The target is a bacterial protein containing a dinitrogenase iron-molybdenum cofactor biosynthesis domain. Its binding site consists mostly of loops and strands, and the binder is a helical miniprotein of 67 residues.

Target sequence: MNSKNRSPHIKHASWGRLEIDGKAEPYKDAKLFPGGSRDWNWRETGTSHNPGIQISDVQELLDHGATIVVLSRGMAECLQVPRETLDFLKKRQITAHVLPTKEAVALYNKLSETEPVGGLFHTTC

Starting binder: SEEAREMSRAMFKRLAIEEDEAEDEGDYEYARAMLELMLRVAKENPFPGAEEYIEQVRDGLEELDSQ

The two are predicted to dock like this:
Amino acid sequence: MNSKNRSPHIKHASWGRLEIDGKAEPYKDAKLFPGGSRDWNWRETGTSHNPGIQISDVQELLDHGATIVVLSRGMAECLQVPRETLDFLKKRQITAHVLPTKEAVALYNKLSETEPVGGLFHTTC
Amino acid sequence: SEEAREMSRAMFKRLAIEEDEAEDEGDYEYARAMLELMLRVAKENPFPGAEEYIEQVRDGLEELDSQ
């Protein structure tokens, strides 16, 4: 049961820091998906804390095969998730979990063991 | 009072956004100062959930200080 497209495991999360198993450099903001991870650069999509996570932010997770997504709200819950983004996911029958970052990391890691899970992680506010 | 606690939560979150922006700009001295102010605000007027935020911020400061 060896999958090349496995969602990466989060080794450590703390304020301002997300360490991924098998990656030398940590992230502050990260996209994780089946087969990989990269910096989550809010300027690419025009994302801000309010109104929050954009459809374009989650699209890449789906493009990499995620059928479950975990959307972190930040450690202090400053990052919103607009209804439009949740509706977009629901129409595509993608399960979305919206959680503060520490809880988001825990759920993501659990799902990554058996599911094609994607995640957006904001490790500061 | 409930109003004072809500004002502290709002201040905490405002400082947290400044801290986030400082990290994006690589201004880690300012980011550290913001984290320390956030701790002070949360400890002086604890709002619901403040204990968890304090723990997370404290851990972040310890990681910075270990350098």

All the structures and binding changes here come from computer prediction, not from measurement.

At the outset, the binder's first helix lies against the target's Trp15, Lys28, His49, Cys78, Thr124 and Cys125. The second also meets Trp15, and the third runs past the target's His12, Ser14, Trp15, Ala76, Glu77 and Lys102. Mutations are always in the binder, and each variant is built on and compared with the current lead, initially the starting design.

## A16D and D20N

Problem: Do A16D and D20N make this a better binder?

Solution: No, a far worse one is predicted, with no reliable placement on the target. The binder's Ala16 ordinarily nestles against the target's Trp15 and Cys125, while its Asp20 forms a salt bridge with Lys28 and a hydrogen bond with Thr124. Putting a charge in the first spot and removing one from the second could each be costly.

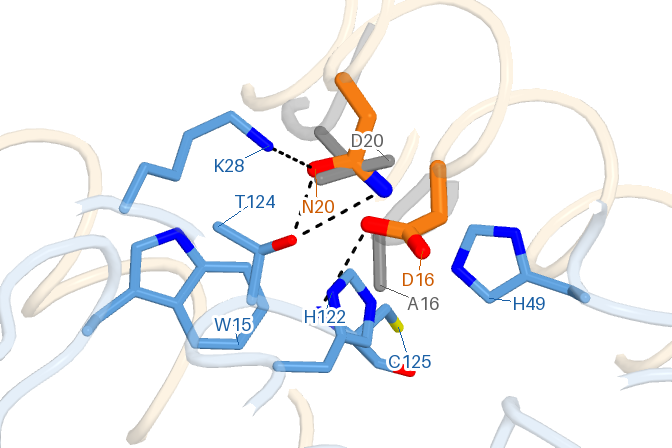
A16D and D20N near the target's Trp15, Lys28, Thr124 and Cys125, with old side chains gray, new ones orange and target residues blue. Here and below, any dashes link polar atoms that lie close in one sampled model; the text follows the consensus of the predictions, so the two can differ.

## A16Q and I17M

Problem: A16Q with I17M: keep or toss, binding-wise?

Solution: Toss; predicted binding worsens sharply, and no convincing complex emerges. Glutamine may be too long and polar for the binder's Ala16 site, but the pair also replaces Ile17, which rests against the target's His49, so the blame cannot be assigned.

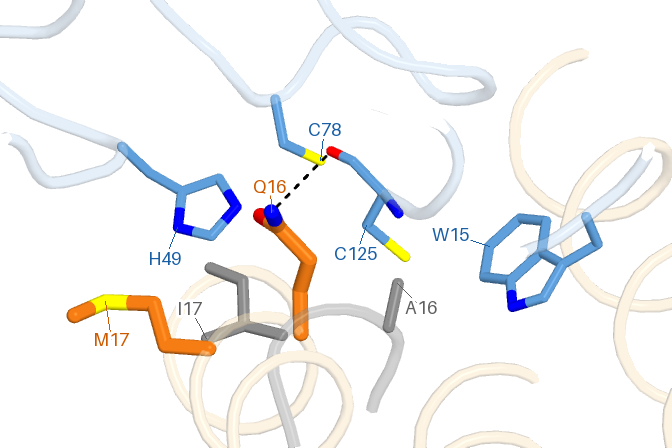
A16Q and I17M with the target's Trp15, His49, Cys78 and Cys125.

## M38Y

Problem: Which way does M38Y shift affinity for the target?

Solution: Downward; predicted affinity drops. Met38, on the binder's second helix, leans on the target's Trp15, whereas tyrosine finds no lasting partner. The third helix also loses hydrogen bonds to the target's His12 and Ala76, though it gains a salt bridge to Arg17. Flexible methionine probably fits the tryptophan better than a rigid ring does.

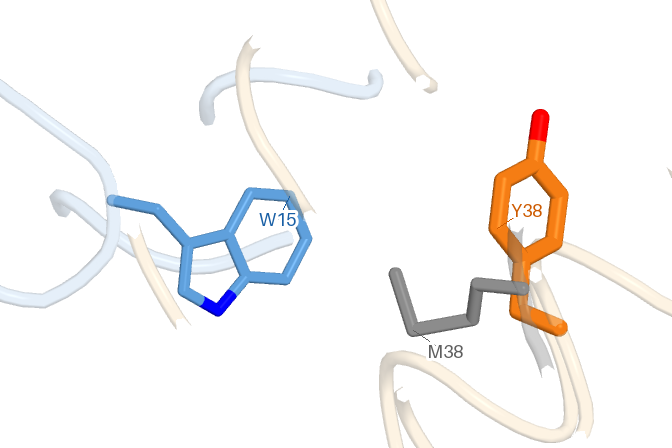
M38Y beside the target's Trp15.

## E63H

Problem: Should we expect E63H to boost binding?

Solution: Yes, a boost is predicted, and this variant becomes the current lead. On the binder's third helix, Glu63 hydrogen-bonds to the target's His12 and Ser14. Histidine instead lies against the target's Arg17 and hydrogen-bonds to it, a pairing that may suit a flat, polar ring. The binder's Ile17 also reaches the target's Cys78, and its Gln56 trades contact with Lys102 for a hydrogen bond to the Trp15 backbone.

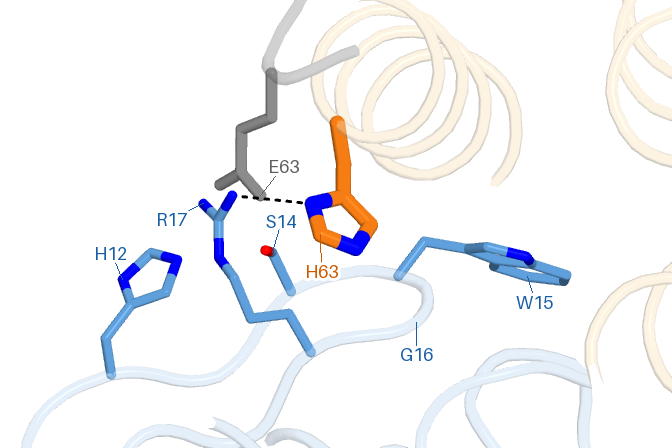
E63H with the target's His12, Ser14 and Arg17.

## K13H and A16G

Problem: Could K13H and A16G cost the binder some of its grip?

Solution: Yes, the modelled grip loosens drastically, leaving the binder's position uncertain. In the current lead, Lys13 touches the target's Cys78. Histidine has less reach, while glycine removes the methyl group facing the target's Trp15 and Cys125 and tends to destabilize helices. Either mutation could be responsible.

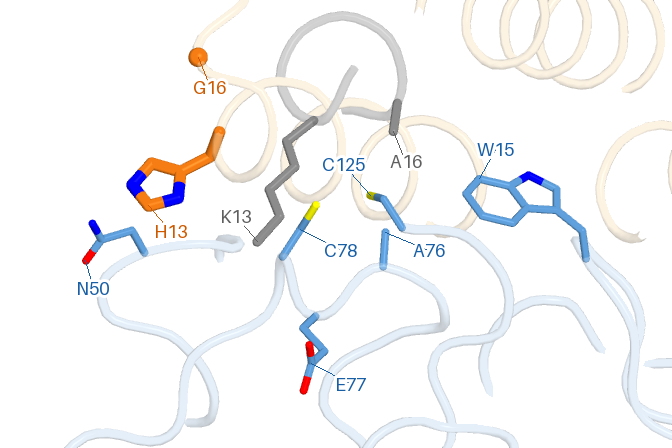
K13H and A16G, laid onto the earlier design's pose, near the target's Trp15, Cys78 and Cys125.

## E19D and E23L

Problem: Do E19D and E23L improve the binder?

Solution: No, it is predicted to be about the same, so neither is carried forward. The shorter aspartate keeps the hydrogen bond from binder position 19 to the target's Trp15, though it no longer nestles against the ring. Leucine at 23 rests on the target's Lys28, as glutamate does. Preserving those roles may be enough.

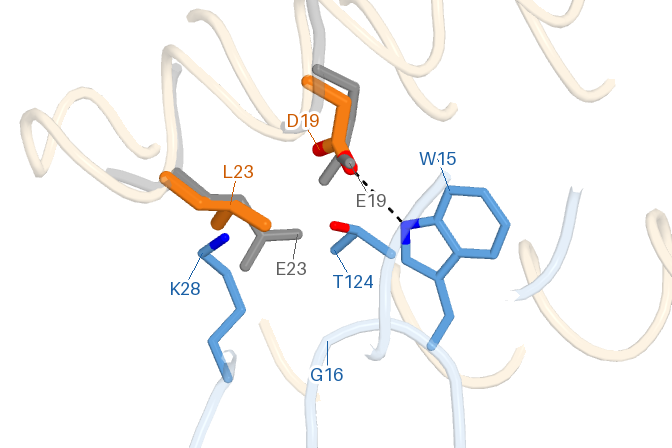
E19D and E23L with the target's Trp15 and Lys28.

## Q56E and H63Y

Problem: Q56E with H63Y: keep or toss?

Solution: Either; computed binding hardly moves, and the current lead stays. Like glutamine, the binder's Glu56 touches the target's Met75 and hydrogen-bonds to the Trp15 backbone, and it adds a salt bridge to Lys102. Tyr63 still lies against the target's Arg17 but lacks histidine's hydrogen bond. A gain and a loss may cancel, or both may be minor.

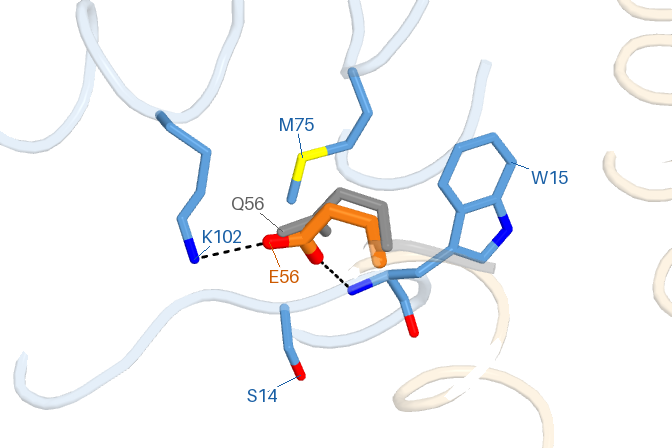
Q56E among the target's Trp15, Met75 and Lys102.

## E23N and L35D

Problem: In which direction do E23N and L35D move affinity?

Solution: Downward; expected affinity falls steeply. The binder's Asn23 keeps its contact with the target's Lys28, but Asp35 only grazes Trp15, which leucine sits firmly against. The binder's Gln56 also loses its hold on Trp15 and Met75. A charge replacing a greasy side chain beside the tryptophan is the likelier culprit, though it is not tested alone.

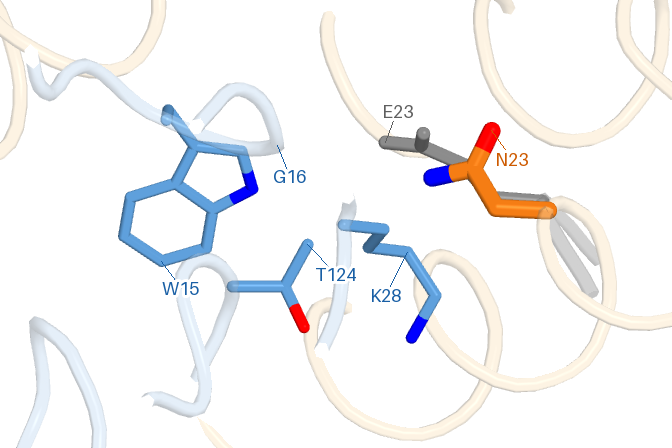
E23N near the target's Lys28 and Trp15.

## A16L

Problem: Should we expect stronger binding from A16L?

Solution: No, the prediction is a decline. The binder's Leu16 still touches the target's Cys125 but loses Trp15, and Glu19 loses its hydrogen bond to that tryptophan. The binder's Asp59 and His63 now meet Trp15 instead. This rearrangement suggests that position 16 has too little room even for a hydrophobic replacement.

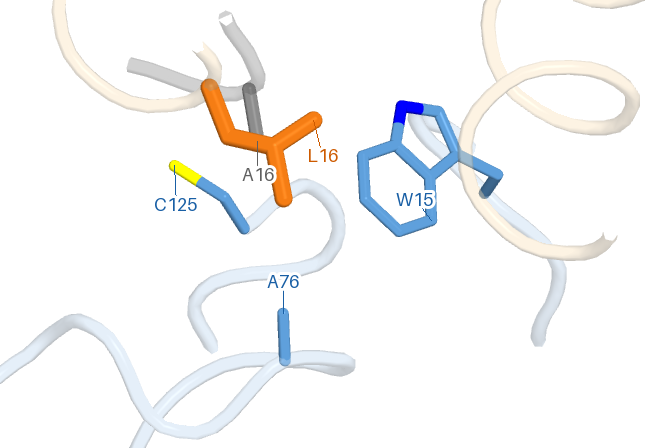
A16L with the target's Trp15, Ala76 and Cys125.

## D59S

Problem: Could D59S loosen the binder's grip?

Solution: No, the modelled grip stays much as before, and the mutation is not adopted. Asp59, on the binder's third helix, touches the target's Ser14, and serine turns this into a hydrogen bond. Meanwhile, the binder's Glu19 sits less closely against Trp15. An extra hydrogen bond may bring little when water can satisfy the same groups.

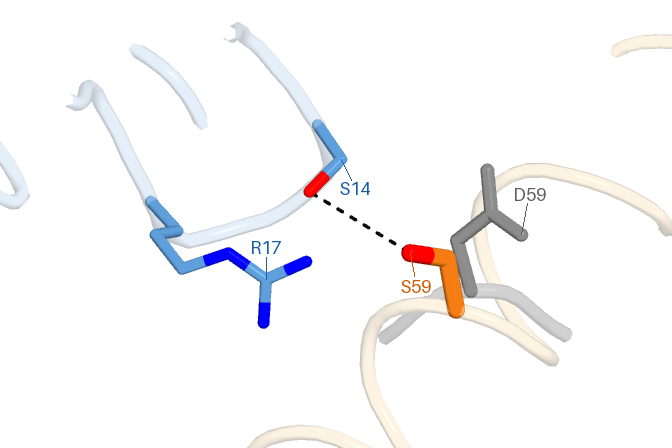
D59S near the target's Ser14 and Arg17.

## A16L and D20I

Problem: Does combining A16L with D20I make a better binder?

Solution: No, the predicted binder is far worse, with no dependable docking arrangement. A16L alone is less damaging, which suggests that D20I adds to the harm. Isoleucine can reproduce neither the salt bridge from the binder's Asp20 to the target's Lys28 nor its hydrogen bond to Thr124.

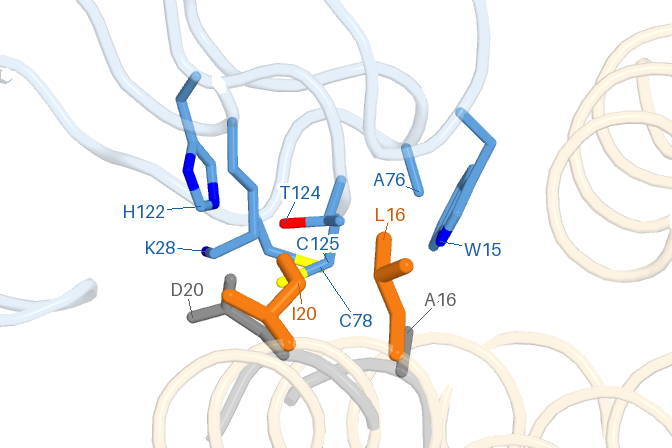
A16L and D20I, laid onto the earlier design's pose, near the target's Trp15, Lys28, Thr124 and Cys125.

## D24F

Problem: For binding, is D24F one to keep or toss?

Solution: Either; predicted binding is essentially unaffected, so the current lead stands. The binder's Asp24 pairs with the target's Lys28 but also sits near the negatively charged Asp29. Phenylalanine gives up both the attraction and the repulsion and settles against the target's Asn41 and Arg43, while the binder's Glu25 gains a salt bridge to Arg43. The exchange appears roughly even.

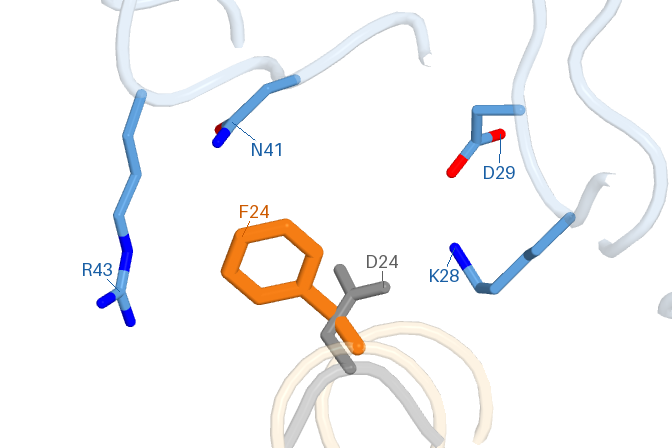
D24F with the target's Lys28, Asp29, Asn41 and Arg43.

## E19M and M38V

Problem: Where do E19M and M38V send affinity?

Solution: Downward; computed affinity drops by a large margin. The binder's Met19 touches the target's Trp15 but loses glutamate's hydrogen bond, and Val38, shorter than methionine, makes no consistent contact. The binder's Ala16 slips off Trp15 too. Weakening several contacts around one ring plausibly explains the fall, though each mutation's share is unknown.

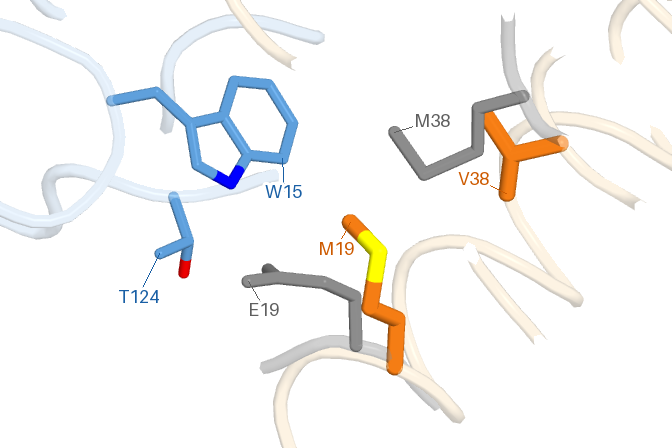
E19M and M38V with the target's Trp15 and Thr124.

## I17Y

Problem: Is I17Y likely to boost binding?

Solution: No, expect a decline in modelled binding. Tyrosine keeps the contacts of the binder's Ile17 with the target's His49 and Cys78 and adds Cys125, so the local contacts do not explain the loss. Farther away, the binder's Gln56 loses its hydrogen bond to the target's Trp15 backbone, perhaps because the larger ring shifts the binder.

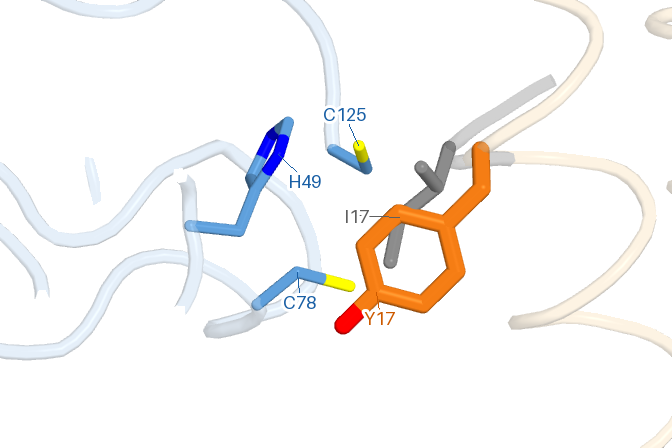
I17Y among the target's His49, Cys78 and Cys125.

## E23L and Q56M

Problem: Could E23L and Q56M cost the binder some grip?

Solution: No, the predicted grip tightens, and this variant becomes the current lead. The binder's Leu23 maintains contact with the target's Lys28. Met56 gives up glutamine's backbone hydrogen bond but fits against the target's Trp15, Met75 and Lys102, whose largely nonpolar side chains should suit it. E23L brings no gain when paired with E19D, which hints at Q56M, but neither is tested alone.

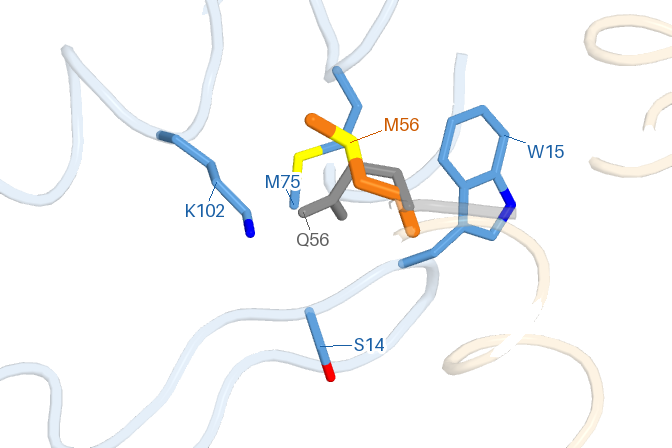
Q56M among the target's Trp15, Met75 and Lys102.

## Y53R and G60E

Problem: Do Y53R and G60E make this a better binder?

Solution: No, it is about the same by prediction, and neither mutation is kept. The binder's Arg53 preserves tyrosine's contact with the target's Ala76 and adds a salt bridge to Glu77. Where the binder's Gly60 only brushes the target's Trp15, glutamate lies against it and pairs with Arg17. However, the binder's Met56 loses Trp15, which may offset these gains.

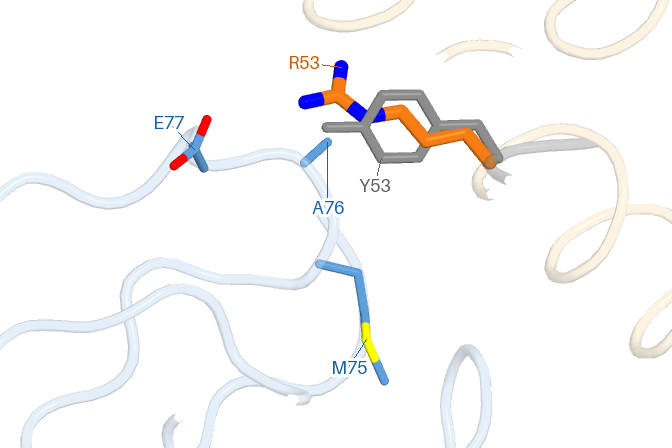
Y53R near the target's Met75, Ala76 and Glu77.

## What this target wants

The best design carries E23L, Q56M and E63H. Its interface is modelled with confidence, and it is predicted to bind far better than the starting design.

Final binder: SEEAREMSRAMFKRLAIEEDEALDEGDYEYARAMLELMLRVAKENPFPGAEEYIEMVRDGLEHLDSQ

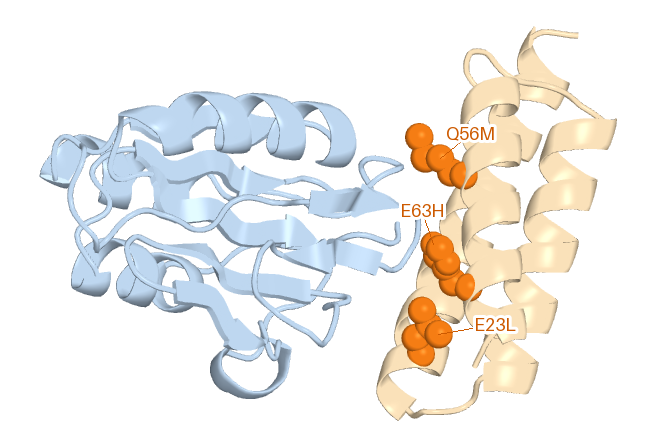
The final complex, with the target pale blue, the binder pale orange and side chains that differ from the start as orange spheres.

The predictions favor surrounding the target's Trp15 with well-fitted side chains from all three helices: a small alanine at binder position 16, an acidic hydrogen-bonding residue at 19, leucine at 35, and methionines at 38 and probably 56. They also favor Asp20 facing the target's Lys28 and Thr124, isoleucine over tyrosine at binder position 17, and histidine over glutamate at 63, beside the target's Arg17. Binder positions 23, 24, 53, 59 and 60 appear more tolerant, and extra salt bridges or hydrogen bonds do not reliably help.

The predictions argue against enlarging the binder's Ala16 or replacing Met38 with tyrosine. With less certainty, because these mutations come in pairs, they also discourage glycine at 16, removing the charge at 20, placing one at 35, and weakening the contacts at 19 and 38 together.